# Designing a minibinder against a CheX-like domain

An arginine projects from a strand of the CheX-like chemotaxis phosphatase domain of a Caballeronia protein, offering a charged tip, a long aliphatic stem and a backbone available for hydrogen bonding. This domain was the target for a 68-residue minibinder. All structures and binding effects described here were predicted by computation, and none was measured in a laboratory.

Target sequence: MITEDATRSIEQIFEQAAGSRLCPRGYAAVEVTQIDMARHREMLQPHALVLTISSLTFRLLFVLHYADDEATRACYLGTDRDQPLSDVLMELVNLCCGSMNQQLVVHFPDLGMSTPYALSSRCIDFIGELKPDHVWAYELRAGEAARLGVTLCVCAKAAVDFTAGDMAEQGEGELELF

Starting binder: MKVILNVFAEDKLHTVEVEVDDEEETVEIEFEVEGNKFSVEVNLGYYFSDALVKSGDVPALILIRVED

Computed backbone of the complex, before any changes:
Amino acid sequence: MITEDATRSIEQIFEQAAGSRLCPRGYAAVEVTQIDMARHREMLQPHALVLTISSLTFRLLFVLHYADDEATRACYLGTDRDQPLSDVLMELVNLCCGSMNQQLVVHFPDLGMSTPYALSSRCIDFIGELKPDHVWAYELRAGEAARLGVTLCVCAKAAVDFTAGDMAEQGEGELELF
Amino acid sequence: MKVILNVFAEDKLHTVEVEVDDEEETVEIEFEVEGNKFSVEVNLGYYFSDALVKSGDVPALILIRVED
Repeated sequence: MITEDATRSIEQIFEQAAGSRLCPRGYAAVEVTQIDMARHREMLQPHALVLTISSLTFRLLFVLHYADDEATRACYLGTDRDQPLSDVLMELVNLCCGSMNQQLVVHFPDLGMSTPYALSSRCIDFIGELKPDHVWAYELRAGEAARLGVTLCVCAKAAVDFTAGDMAEQGEGELELF
Repeated sequence: MKVILNVFAEDKLHTVEVEVDDEEETVEIEFEVEGNKFSVEVNLGYYFSDALVKSGDVPALILIRVED
């Protein structure tokens, strides 16, 4: 089970990390928009890069969806066309999830990250077999032409409840007096 | 105790369920999907874990869930 506060906190953490870390060189930021799952499936790009952030009692699954097309290559490779697009995006996913992990580990100190894995986006057709407590879908836009998708999925054995940005509250409750 | 393996390989999902003795902290699970034999080591102290493994040149992502 995941609380409403934790749901909102994961959204904040992801949206902040994705906006900066999934941004191509030369861009100020990536535009991040939460979409419903039906629209996400209609727009699903064919390739997936998967990374997990896990504790003893929950898993957060991160799936980047992309197409190896000219718009995406131009945006993320620029003039470096000899480098595989998947390698560049794997590095960006790793940086994005690393940023998310840094914010999450404050609340869940037992967290670990996997390395990214390349799959077909068809993997999300079976997301229900993971028995998720919550699933998010996002569209990411870089400039006018390049689009990426993200699926986030949380599975929890124990309740996931936290509020992002509340680092100072433990042991210092009196400091909230003004 | 039951271990659920969600195996993503070759654009397909396979689910493997294995009964294990809960007296061990770590178990090695061998399984076969579509002619590919895989082996994964599972720490039973974690409800969720994952592994990247290979059978020859065939990679698989395994998402692991432990149920009692």

Initially, binder Ser49 and Ile64 made backbone hydrogen bonds to that arginine, target Arg59. Binder Phe48 lay against target residues 57–59 and 155–157, while the binder's first two strands covered the target's helical Cys123, Phe126, Glu129 and Leu130. Each candidate was made from the best design so far, the parent sequence, and compared with it. Mutations always refer to the binder.

## The strands around target Arg59

The first candidate combined Asn6 to Glu, Gly35 to Asp and Ile64 to Pro, and predicted affinity decreased. No reliable complex emerged. Proline lacks an amide hydrogen and may have disrupted the backbone bonding of position 64 to target Arg59.

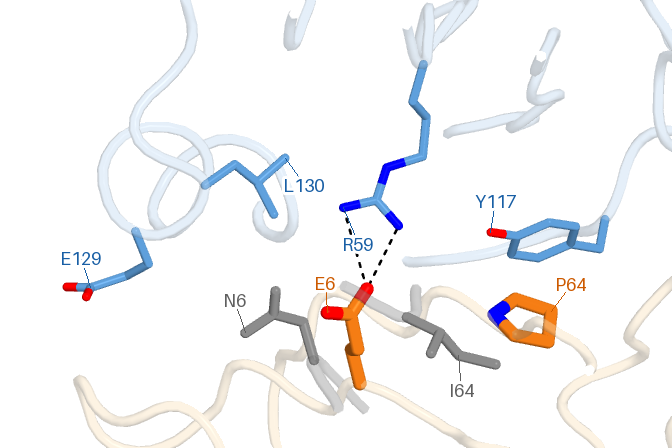
Asn6 to Glu and Ile64 to Pro near target Arg59 and Leu130, with old side chains gray, new ones orange and target residues blue. In every panel, a dashed line is a polar contact in that particular model; the text follows the consensus of the predictions, so the two can differ.

With Tyr47 to Phe, Ala51 to Leu and Ile64 to Asn, predicted affinity fell sharply. Tyr47 had rested on target Lys157, and Ala51 had no steady partner. The binder's placement became uncertain, leaving the cause unresolved.

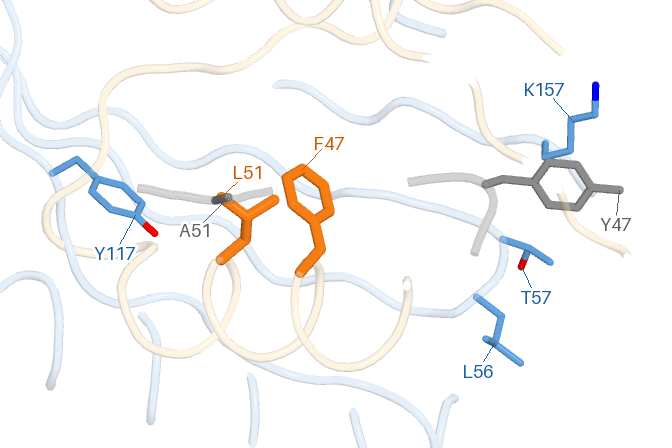
Tyr47 to Phe and Ala51 to Leu, overlaid on the parent pose near target Tyr117 and Lys157.

## The helical face and its neighbors

Leu13 to Phe, Tyr47 to His and Leu52 to Pro brought a large increase in predicted affinity. Each kept its target partners: Phe126 and Glu129 for position 13, Lys157 for 47, and Tyr117 for 52. Binder Ala60 gained a backbone hydrogen bond to Tyr117, although Thr15 lost its bond to Glu129. Phenylalanine and proline both pack well against aromatic rings, but neither could be credited alone. This became the parent sequence.

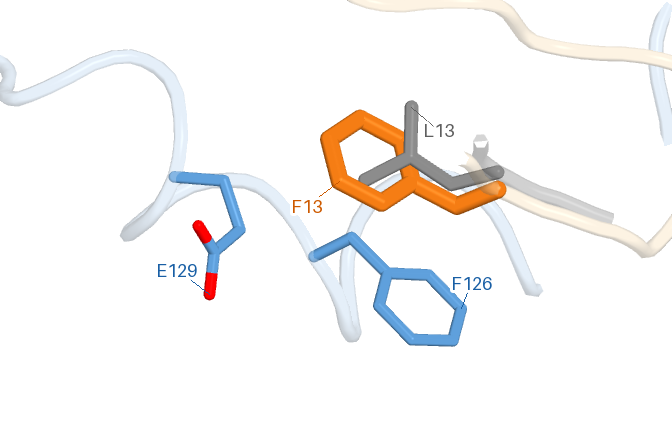
Leu13 to Phe beside target Phe126 and Glu129.

Predicted affinity dropped steeply with Phe8 to Ile, Asp11 to Glu and Phe13 to Leu. Ile8 only grazed target Leu119 and Cys123, which the ring had covered, and the Ala60 bond disappeared. Leu13 kept its partners and Glu11 reached target Arg122, so poorer packing at position 8 was a plausible contributor.

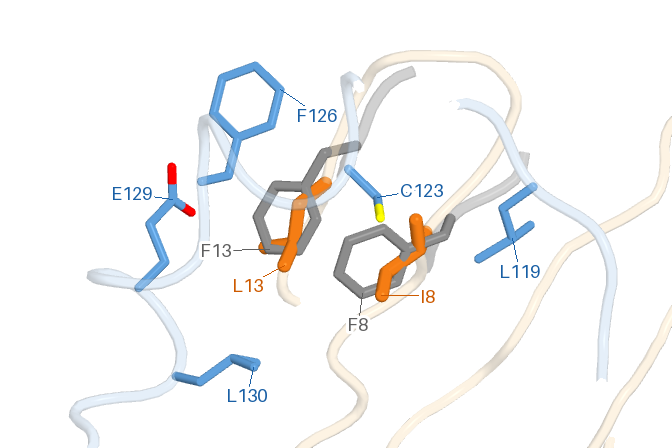
Phe8 to Ile and Phe13 to Leu against target Leu119, Cys123 and Phe126.

## Polar contacts near target Thr52

Thr15 to Glu, Ser49 to Val and Asp50 to Glu greatly decreased predicted affinity, and no dependable pose remained. Asp50 had hydrogen-bonded to target Thr52, a geometry that a longer side chain might spoil. Glu15 also risked repelling target Glu129.

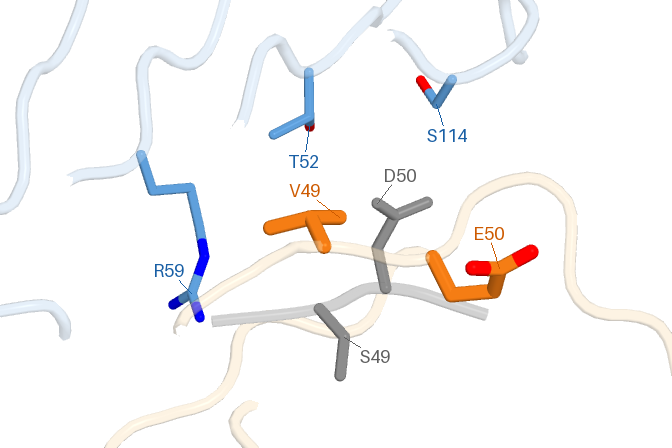
Ser49 to Val and Asp50 to Glu near target Thr52 and Arg59.

Combining Asp11 to Lys, Asp50 to Asn and Arg65 to Ser lowered predicted affinity substantially. Positions 11 and 65 had been peripheral, so losing the carboxylate at target Thr52 may have mattered, as might a lysine near target Arg122. The model was too uncertain to tell.

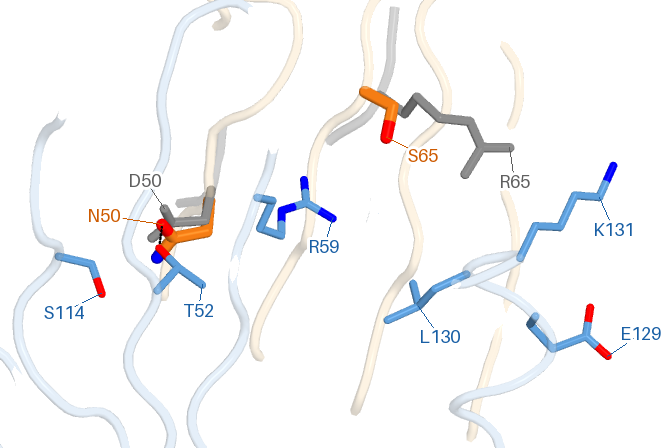
Asp50 to Asn and Arg65 to Ser near target Thr52, Glu129 and Lys131.

## The aromatic contacts

For Phe48 to Asp with Ala60 to Asp, the decrease in predicted affinity was large, and the binder found no convincing position. A small charged group was probably a poor substitute for a ring nestled against target Phe58, Cys155 and Ala156.

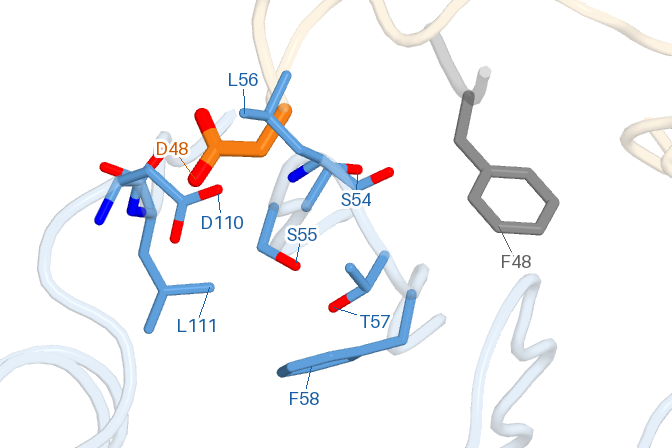
Phe48 to Asp, overlaid on the parent pose near target Leu56, Thr57 and Phe58.

His47 to Tyr, Pro52 to Ala and Ala60 to Ser also cut predicted affinity heavily, leaving the pose unresolved. Tyr47 had been tolerated in the starting binder, which cast some suspicion on the other mutations, both at positions contacting target Tyr117.

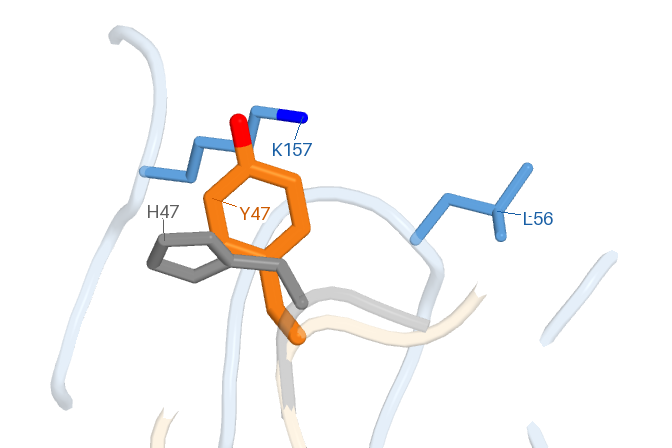
His47 to Tyr, overlaid on the parent pose beside target Leu56 and Lys157.

Predicted affinity declined markedly after Phe8 to Arg, Phe13 to Tyr and Arg65 to Ala. No trustworthy complex was obtained, perhaps because arginine brought charge to the nonpolar patch of target Leu119 and Cys123.

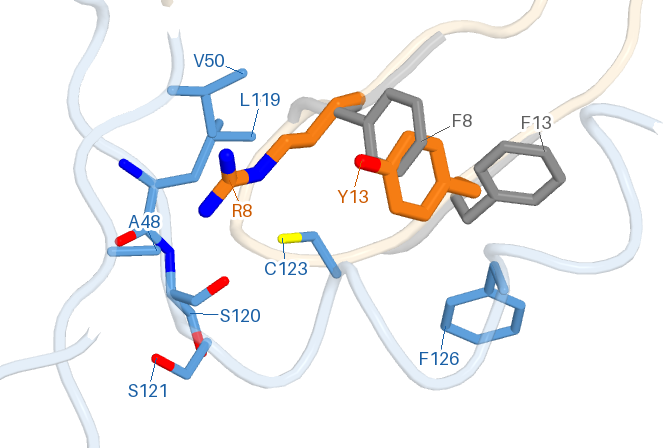
Phe8 to Arg and Phe13 to Tyr, overlaid on the parent pose near target Leu119, Cys123 and Phe126.

Phe48 to Trp with Leu61 to Met decreased predicted affinity. Trp48 exchanged target Thr57 for Lys157, and Met61 exchanged target Val50 for Leu119. Binder residues 49, 60 and 64 lost their backbone hydrogen bonds to the target, suggesting that the bulkier ring had nudged the strands apart.

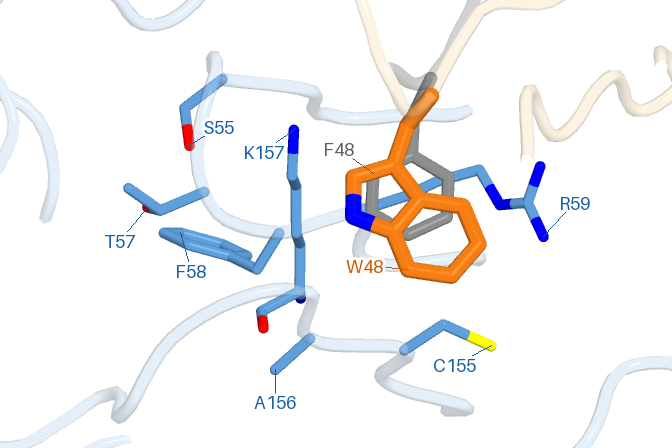
Phe48 to Trp among target Phe58, Arg59, Cys155 and Lys157.

Pairing Phe13 to Leu with Leu61 to Phe reduced predicted affinity. Phe61 retained target Val50 and Tyr117 and added Leu119, while Leu13 still touched target Phe126 and Glu129. The contacts did not explain the decrease, though leucine offers less surface than the ring it replaced.

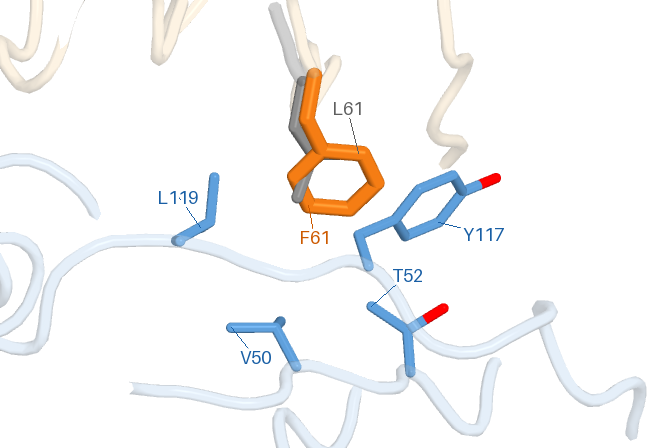
Leu61 to Phe near target Val50, Tyr117 and Leu119.

## Target Glu129 and Tyr117

Asn6 to His and Thr15 to Ile increased predicted affinity. His6 kept the packing on target Leu130 and added a hydrogen bond to the backbone of Glu129. Ile15 settled against that glutamate, which threonine had scarcely reached. Binder Asp50 gained a bond to target Tyr117 as Ala60 lost one. Fuller coverage of the helix probably helped, and both mutations entered the parent sequence.

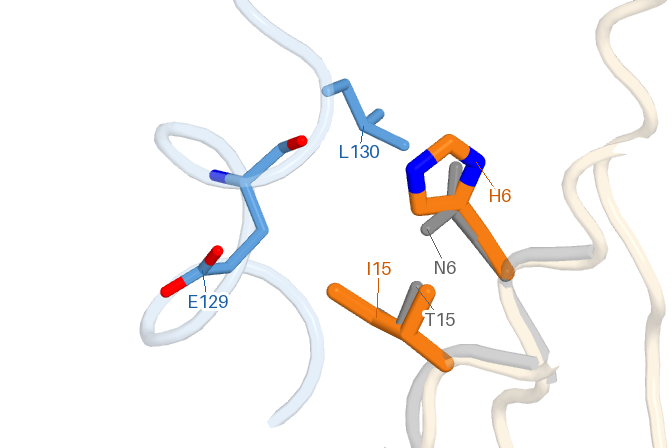
Asn6 to His and Thr15 to Ile at target Glu129 and Leu130.

Predicted affinity rose with Ala9 to Leu, Tyr46 to Leu and Leu61 to Tyr. Leu9 made no steady contact, and Leu46 largely withdrew from target Leu56. Tyr61 lay on target Tyr117 and Leu119 but left Val50, while binder Leu63 gained contact with target Arg59. These shifts offered no clear explanation, but all three mutations were carried forward.

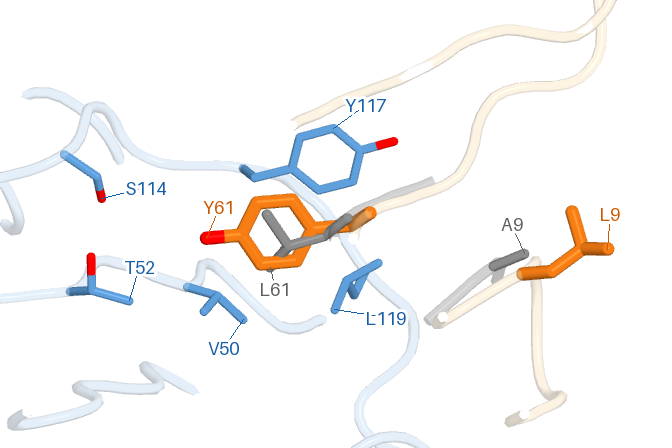
Leu61 to Tyr and Ala9 to Leu, with target Val50, Tyr117 and Leu119.

## The nonpolar center

Lys12 to Trp, Phe48 to Leu and Leu63 to Tyr caused a steep decrease in predicted affinity, with no credible pose. Leucine may have underfilled the Phe48 site, or tyrosine may have crowded the space that Leu63 occupied among target Arg59, Leu61 and Leu130.

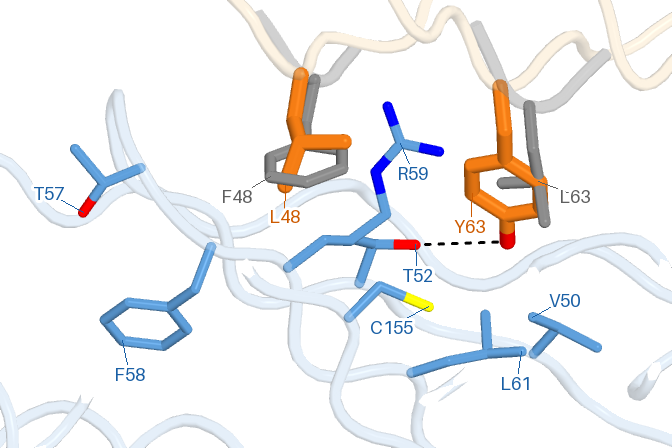
Phe48 to Leu and Leu63 to Tyr near target Phe58, Arg59 and Leu61.

After His6 to Gln, Phe8 to Val and Asp50 to Thr, predicted affinity was much lower and the placement unreliable. Contacts with target Glu129, Leu119 and Thr52 were all at stake, so no single mutation could be blamed.

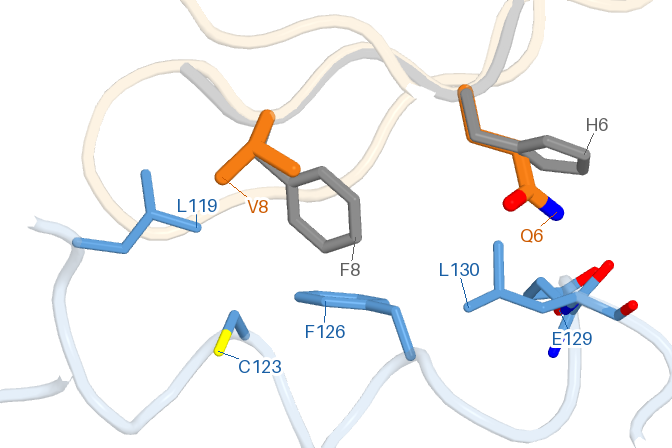
His6 to Gln and Phe8 to Val, overlaid on the parent pose near target Leu119, Cys123 and Glu129.

Glu10 to Asn with Phe48 to Glu decreased predicted affinity greatly. Position 10 had only brushed target Ser120. Glu48 formed a salt bridge with target Arg59 but abandoned Phe58, Cys155 and Ala156, and the charge pair apparently could not repay that lost packing.

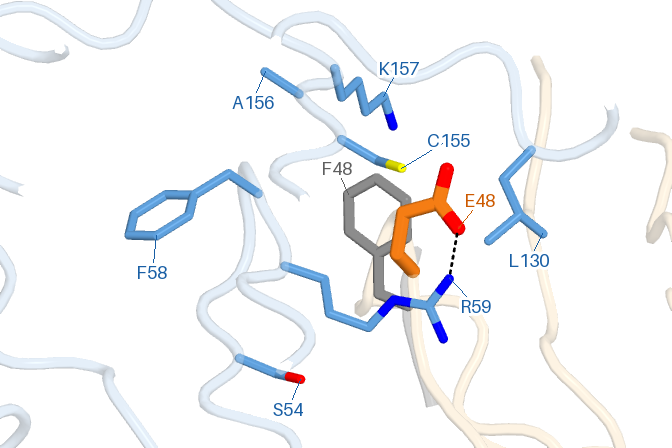
Phe48 to Glu near target Phe58, Arg59 and Cys155.

## The loop beside target Lys157

Predicted affinity fell a long way with His47 to Arg, Pro52 to Phe and Pro59 to Asp. Arg47 touched target Leu56 and Lys157, Phe52 stayed on target Tyr117, and Asp59 lost a faint contact with it. Repulsion from the lysine, or flexibility from removing the prolines, could have been responsible.

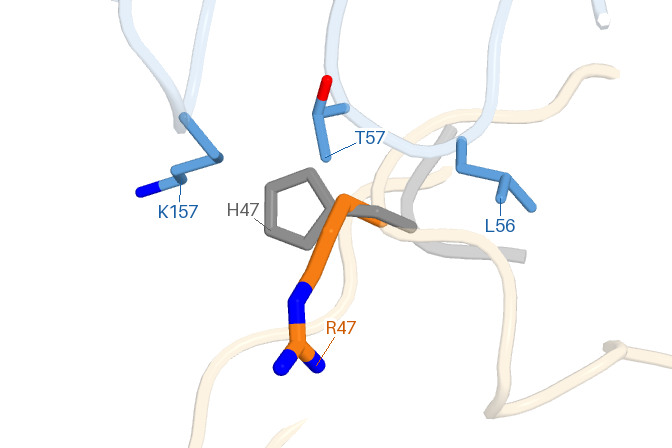
His47 to Arg beside target Leu56 and Lys157.

Phe13 to Arg, Leu46 to Tyr and His47 to Phe sharply decreased predicted affinity. The binder adopted a different pose: Arg13 formed a salt bridge with target Glu129, Tyr46 moved to target Ser114, Thr115 and Tyr117, and Phe47 left Lys157 for a patch including target Arg59 and Leu130. These contacts apparently did not compensate for the original arrangement.

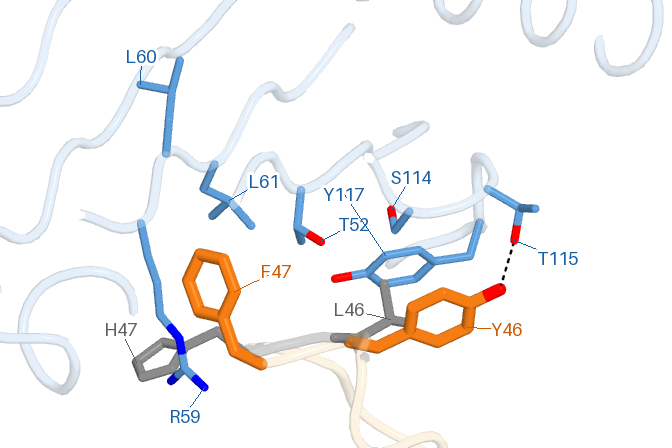
His47 to Phe and Leu46 to Tyr near target Arg59, Ser114 and Tyr117, with the parent binder overlaid on the new pose.

## What the target favors

The best design carried His6, Leu9, Phe13, Ile15, Leu46, His47, Pro52 and Tyr61. Its modelled interface was confident, and its predicted affinity far exceeded that of the starting binder.

Final binder: MKVILHVFLEDKFHIVEVEVDDEEETVEIEFEVEGNKFSVEVNLGLHFSDAPVKSGDVPAYILIRVED

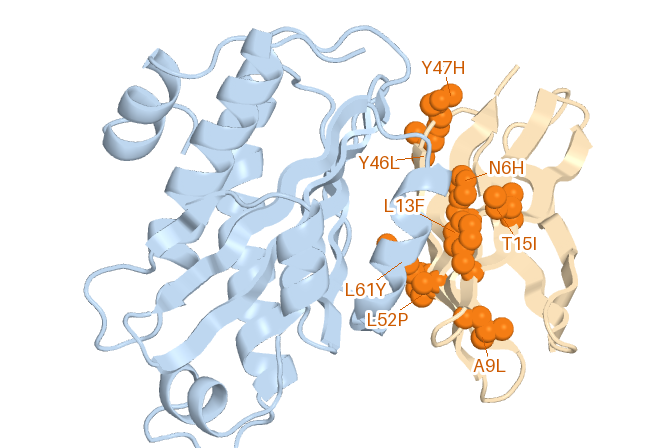
The final complex, with the target pale blue, the binder pale orange and side chains that differ from the start as orange spheres.

The predictions favored phenylalanines at binder position 48, against target Phe58, Arg59, Cys155 and Ala156; at 8, over Leu119 and Cys123; and at 13, beside Phe126. They also favored binder Pro52 and Tyr61 on target Tyr117, His6 and Ile15 at target Glu129, and His47 beside target Lys157. Binder Leu63 supplied central packing, Asp50 a hydrogen bond to target Thr52, and Ile64 a backbone bond to target Arg59.

Because mutations came in groups, these preferences remained inferences. The predictions argued against resizing the rings at 8 and 48, trading aromatic packing for salt bridges, altering Asp50, or putting proline at 64.